The target was D-aminoacyl-tRNA deacylase.

Target sequence: MIALLQRVNFADITVDGSCIASMKNGVLAFIAFEKGDTAEKSRRMLDRILKYRIFSDSEGKMNLNVNEAGGNLMLVSQFTLAADTDRGNRPSFDPAMPPQEARQMYDELVAYARSVKPGVQTGEFAADMKIRLENDGPVTISLHI

Starting minibinder sequence: RTLENPFGRAELTPSGRVIVELYLNRPIPPGEMSEEERRAAREQLEFLKSLKANIAKLLEEAS

Modelled complex:
Amino acid sequence: MIALLQRVNFADITVDGSCIASMKNGVLAFIAFEKGDTAEKSRRMLDRILKYRIFSDSEGKMNLNVNEAGGNLMLVSQFTLAADTDRGNRPSFDPAMPPQEARQMYDELVAYARSVKPGVQTGEFAADMKIRLENDGPVTISLHI
Amino acid sequence: RTLENPFGRAELTPSGRVIVELYLNRPIPPGEMSEEERRAAREQLEFLKSLKANIAKLLEEAS
């Protein structure tokens, strides 16, 4: 399971010309499920995202997690993160969980996220999404479990 | 100045901020992807993975 974290000043998601999600400062997390990922691993990934020290403290050191910084969380499904780049000169997407299975996993992840952090924003799994953001820093963290 | 491909852009604003737009497509089963869809997915992935470096380059050019 892969998560790509962006520390942002804002992010919003538009589908069919309508804004379906927005947040101010926080973490924008792109999520990809791989074949064999479990709901338990998915919950462990979310817990790691919430605990990851990505925000600066009063001394300017990245010692704060998103909750300690009073930030928001936005989850977006992005299956292309599950690419295998070790095969020749082109990525393979074969490691990616099939979309029907990944949808169930994503819905369960969002439900868990909202149970432990109220106000979590999400995209629309089966939609073409336009995402607008300003990276804060920039700061980008890649997590793979 | 602007760094972009068909699936995203990073734009340096007159105020010296970098705004990113990403165009993410619905998921496609890996065994059902056409050659064009696989190429598009690679470009999207490459844009996402390069985003930090591309933003940093635009911010440096604004200084």

All structures and effects on binding here are a prediction model's presumably reasonable guesses, not measurements.

## Design 1: L22Q, E35D

With the starting binder as the template, L22Q and E35D weakened the modelled interaction. On the binder's strand, Gln22 kept the backbone hydrogen bond to target Ile131 but lost leucine's packing against target Phe30. On its helix, the shorter Asp35 lost the salt bridge to target Arg90. Either loss could have mattered.

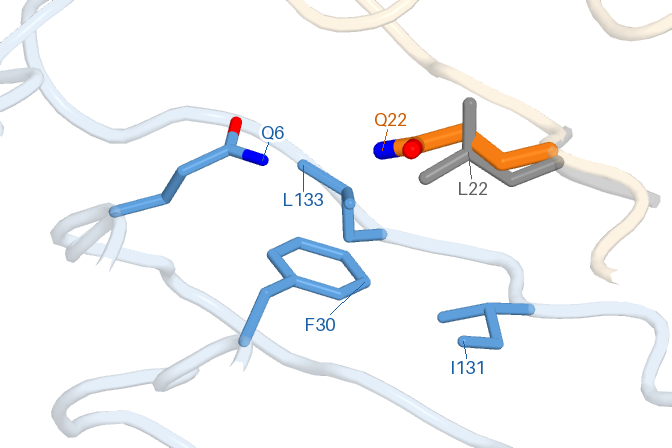
L22Q near target Phe30, Ile131 and Leu133, with the old side chain gray, the new one orange and target residues blue. Here and below, any dashes link polar atoms that lie close in one sampled model; the text follows the consensus of the predictions, so the two can differ.

## Design 2: I19Q, L22G, R42Y

Combining I19Q, L22G and R42Y gave a poorer predicted binder. Gln19 hydrogen-bonded to target Glu134 but left Phe10 and Arg132, while Gly22 had no side chain to offer target Phe30. On the helix, Tyr42 kept target Pro91 but lost Arg90 and Phe93. Reduced packing probably outweighed any relief of repulsion from Arg90.

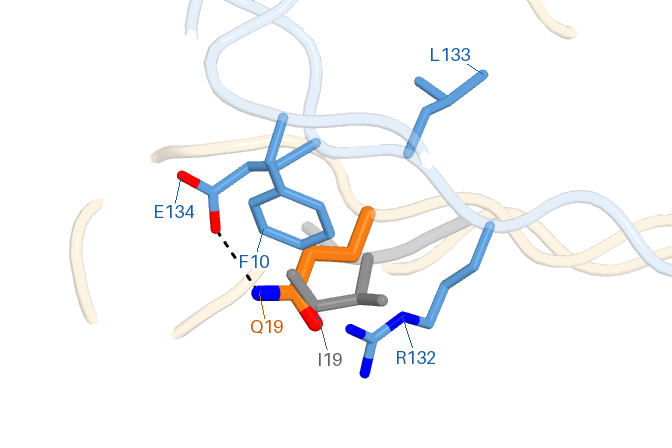
I19Q beside target Phe10, Arg132 and Glu134.

## Design 3: R17H, I19Y

The strand changes R17H and I19Y ranked lower than the template. His17 exchanged a salt bridge with target Glu134 for a hydrogen bond to target Asn9. Tyr19 still lay against target Phe10 and Arg132, but no longer Glu134. The aromatic ring may have fitted less well than isoleucine.

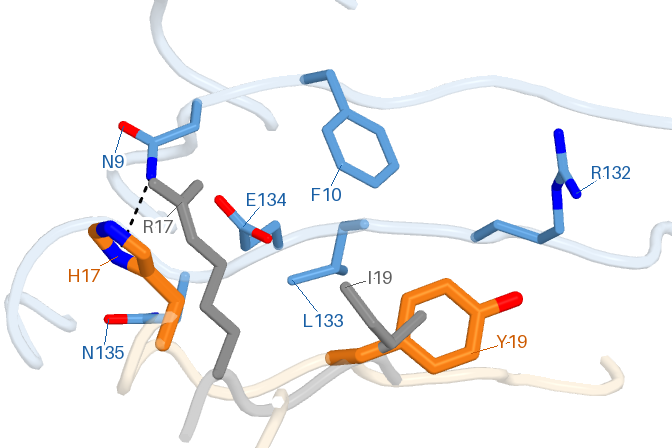
R17H and I19Y with target Asn9, Phe10, Arg132 and Glu134.

## Design 4: V20I, A41I

With V20I and A41I, the modelled interface deteriorated. Ile20 retained valine's backbone bond and packing with target Leu133. On the helix, Ile41 touched target Thr80 as well as Phe93, while binder Arg42 lost Phe93. Crowding was possible, but the contacts offered no clear explanation.

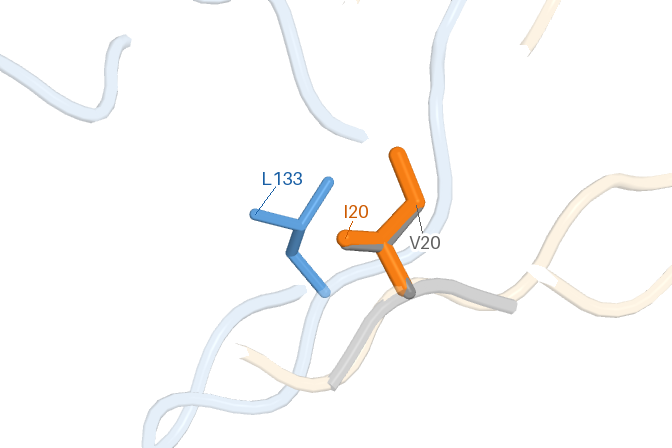
V20I next to target Leu133.

## Design 5: I28P, L45A

I28P and L45A were predicted to be tolerated, without displacing the template. Binder loop position 28 only grazed the target before and after. Ala45 kept target Thr80 but fell short of Leu81 and Pro91, and the binder's loop lost contact with target Pro99 and Phe125. This packing seemed dispensable here.

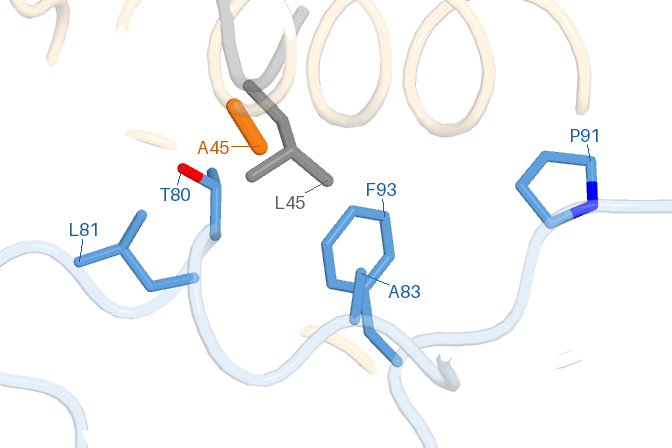
L45A among target Thr80, Leu81, Pro91 and Phe93.

## Design 6: Q44D, L48A

The modelled interaction became much weaker with Q44D and L48A. Asp44 lost the hydrogen bond to target Gln78, and Ala48 gave up leucine's packing against target Phe30 and Gln78. The binder's loop also loosened. Shortening both helix side chains probably left a hydrophobic patch poorly covered, with a new charge nearby.

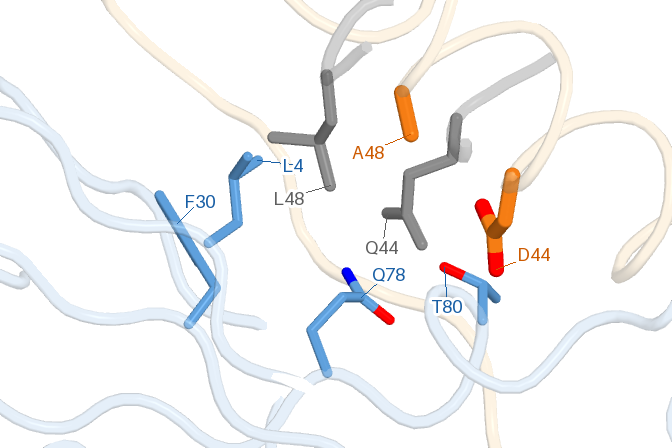
Q44D and L48A facing target Leu4, Phe30, Gln78 and Thr80.

## Design 7: L22F, K52W

L22F with K52W was predicted to be severely damaging. Phe22 kept target Phe30 and added packing against Ile131. On the helix, Trp52 left target Pro138 and Thr140 for Leu4, Gln6 and Phe30. Large rings converging on Phe30 may have strained the fit, since binder Ile19, Pro27 and Met33 all lost contacts.

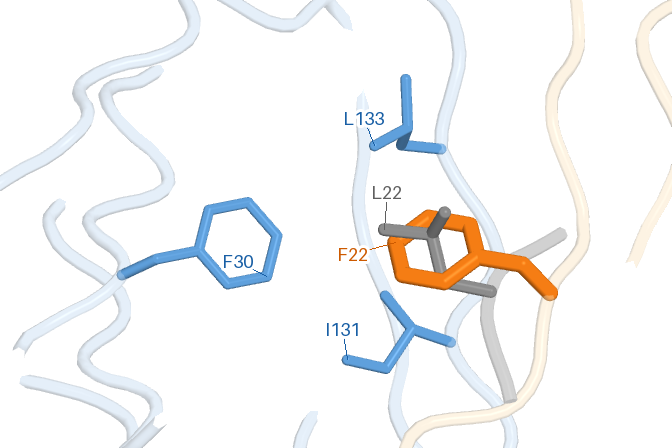
L22F with target Phe30, Ile131 and Leu133.

## Design 8: R38M, L48M

The helix changes R38M and L48M made a poorer predicted binder. Met38 settled against target Phe93, which arginine had only brushed. Met48 held target Phe30 but lost Gln78. Branched leucine may have filled this site better, although the paired change left that uncertain.

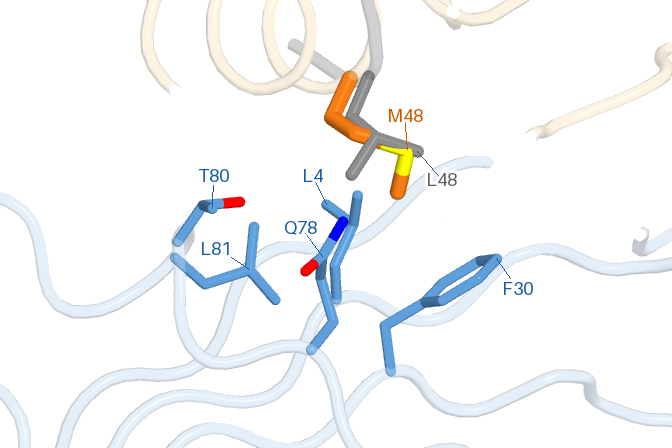
L48M near target Leu4, Phe30, Gln78 and Leu81.

## Design 9: R26K, K52R, A56M

R26K, K52R and A56M left the modelled interaction about the same. In the loop, Lys26 preserved the backbone hydrogen bond to target Asp128 and added contact with Ala127. Arg52 lay against target Pro138 and Thr140 as lysine had, consistent with their similar chemistry. Met56 met target Pro138 more fully than alanine, without evident benefit.

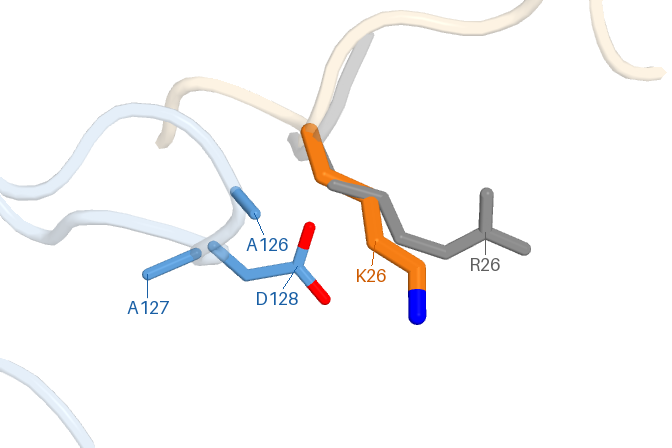
R26K alongside target Ala126, Ala127 and Asp128.

## Design 10: E21D, A56W

The design carrying E21D and A56W ranked about level with the template. The salt bridge from binder strand position 21 moved from target Lys130 to Arg132, perhaps an even trade. Trp56 rested on target Pro138, where extra bulk again brought no apparent advantage.

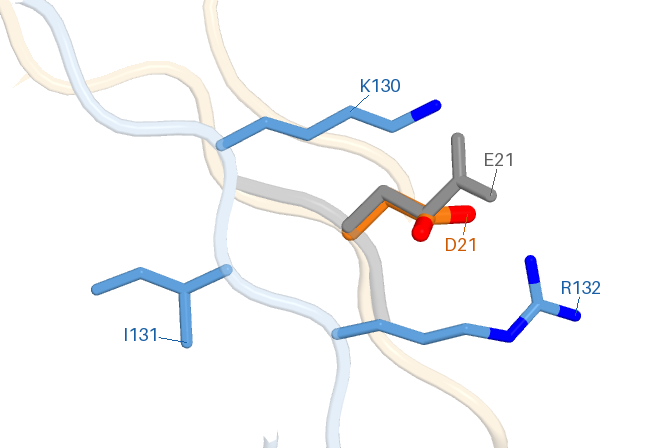
E21D near target Lys130 and Arg132.

## Design 11: R17L, P27K

R17L and P27K were predicted to be roughly neutral. Leu17 still touched target Glu134 but could not form a salt bridge. Lys27 lost proline's contacts with target Phe79, Pro99 and Phe125. New contacts from binder Asn25 to target Ala126 and Ala127 may have compensated.

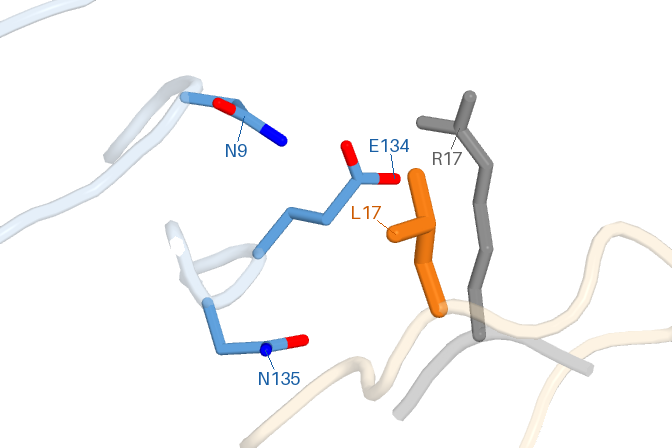
R17L with target Asn9, Glu134 and Asn135.

## Design 12: P27V, Q44N

After P27V and Q44N, the modelled interface deteriorated. Val27 retained only target Phe79, and the shorter amide of Asn44 bonded to target Thr80 instead of Gln78. Because losing binder Pro27 had been tolerated in design 11, position 44 was the likelier cause.

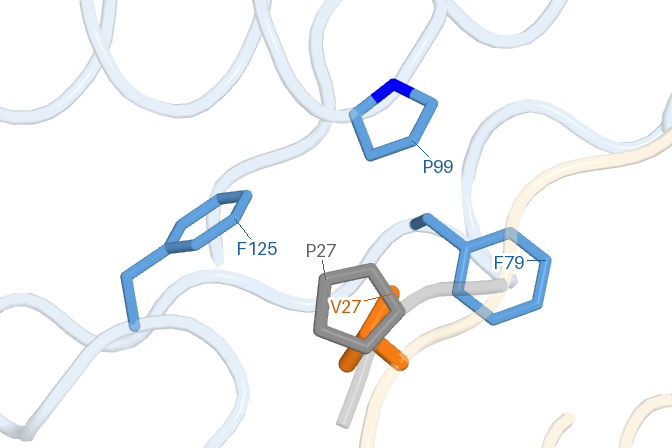
P27V beside target Phe79, Pro99 and Phe125.

## Design 13: Y23H, R26E

Y23H and R26E made little difference to predicted binding, so the starting sequence remained the template. His23 left target Lys130 and hydrogen-bonded to Asp128. Glu26 gave up target Asp128 for bonds to the backbone of target Gln78, Phe79 and Ala126. One polar network apparently substituted for another.

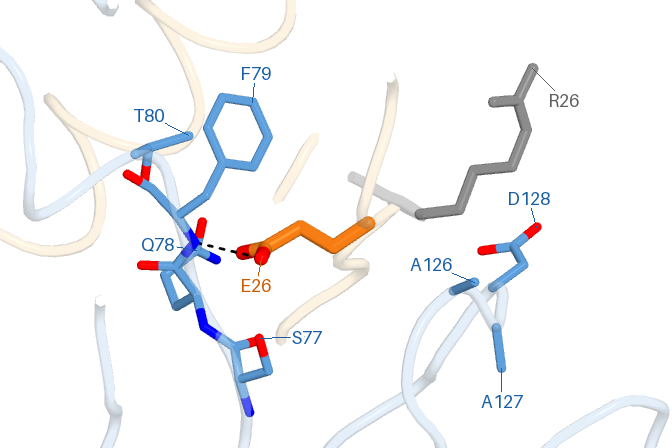
R26E among target Gln78, Phe79, Ala126 and Asp128.

## Design 14: R17K, L22M, N25M

R17K, L22M and N25M strengthened the modelled interaction, and this design became the template. Lys17 touched target Glu134 without the salt bridge, while Met22 preserved leucine's contacts with target Phe30 and Ile131. Whereas Asn25 had only skimmed the target, Met25 packed against target Phe79 and bonded through its backbone to Gln78. Binder Leu24 also reached target Val76. The added hydrophobic packing plausibly helped, though no change was tested alone.

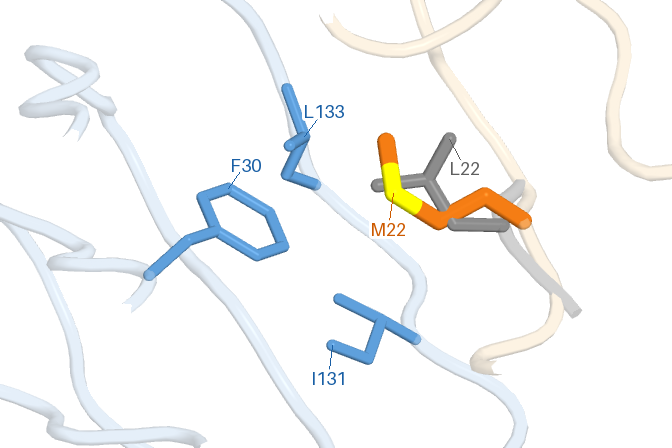
L22M beside target Phe30, Ile131 and Leu133.

## Design 15: M25V, Q44R, L45F

M25V, Q44R and L45F ranked far below the new template. Val25 kept target Phe79 but lost the backbone bond to Gln78. Arg44 lost glutamine's contacts in this template, packing with target Gln78 and a hydrogen bond to Thr80. Phe45 left target Leu81 and spread onto Ala83, Thr85 and Phe93. The bulkier helix face may have seated poorly.

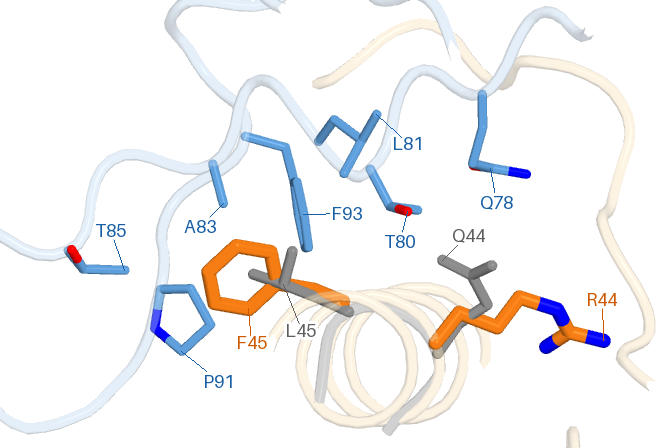
Q44R and L45F with target Gln78, Thr80, Leu81, Pro91 and Phe93.

## Design 16: E60A, S63Q

With E60A and S63Q, the modelled interface was essentially unchanged, and the template was kept. Neither binder position made lasting contact with the target before or after, which probably explained the indifference.

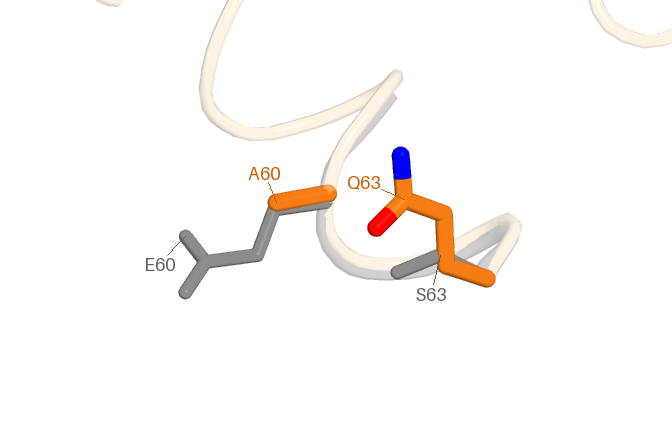
E60A and S63Q, with no target residue close enough to be drawn.

## Design 17: Q44L, E46Y

Q44L and E46Y were predicted to be advantageous and joined the template. Leu44 kept the packing against target Gln78 without the hydrogen bond to Thr80. Tyr46 reached target Pro91, whereas glutamate had made no stable contact. Aromatic rings pack well against proline, and leucine is easier to bury than glutamine, so either change could have contributed.

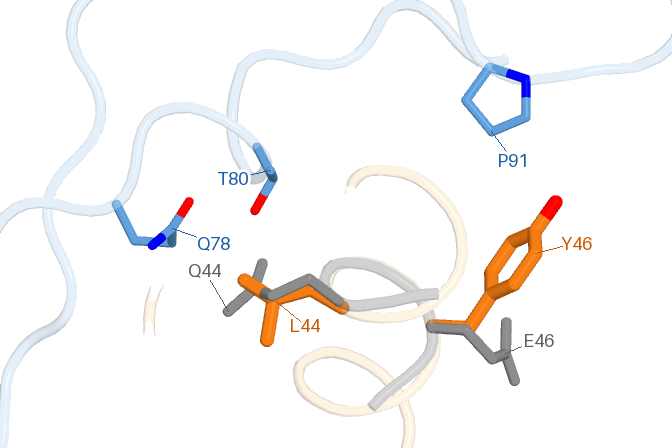
Q44L and E46Y facing target Gln78, Thr80 and Pro91.

## Design 18: M33F, R38Y

M33F and R38Y gave a comparable predicted binder and were not carried forward. Phe33 touched target Phe79 and Phe93, like methionine. Tyr38 hydrogen-bonded to target Arg90 and the Pro91 backbone and lay against Phe93. Binder Pro30, however, lost target Phe93 and Asp94, possibly cancelling those gains.

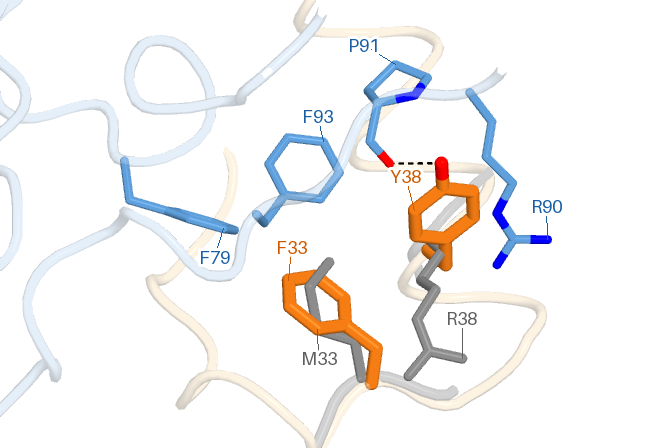
M33F and R38Y near target Phe79, Arg90, Pro91 and Phe93.

## What the predictions favored

Design 17 was the best predicted binder, carrying R17K, L22M, N25M, Q44L and E46Y.

Final sequence: RTLENPFGRAELTPSGKVIVEMYLMRPIPPGEMSEEERRAARELLYFLKSLKANIAKLLEEAS

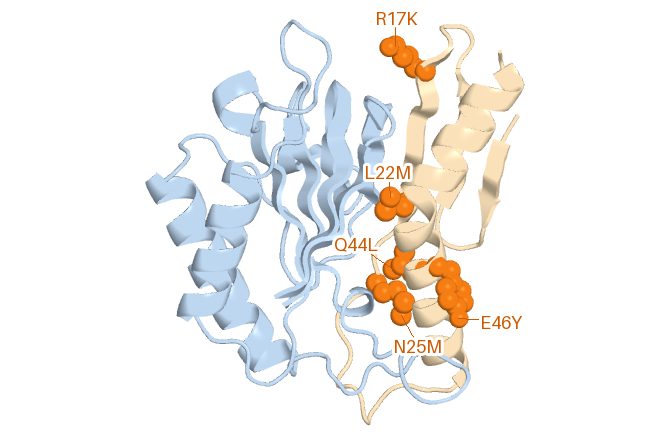
The final complex, with the target pale blue, the binder pale orange and side chains that differ from the start as orange spheres.

Because changes always came in groups, preferences at single positions remained inferences. The predictions favored a binder whose backbone paired with target Met129, Ile131, Leu133 and Asn135, with aliphatic side chains gathered around target Phe30: methionine or leucine at binder position 22, and leucine at 24 and 48. Binder Ile19 and Val20 were best left alone. The highest-ranked combination also placed Met25 on target Phe79, Leu44 on target Gln78 and Tyr46 on target Pro91.

Binder positions 17, 21, 23, 26, 56, 60 and 63 accepted substitutions, and extra contacts alone did not ensure a higher rank. The predictions favored avoiding glycine, glutamine or phenylalanine at 22, charged side chains or asparagine at 44, replacement of Leu48, and large aromatics at 45 or 52, where leucine or alanine and lysine or arginine, respectively, were accommodated.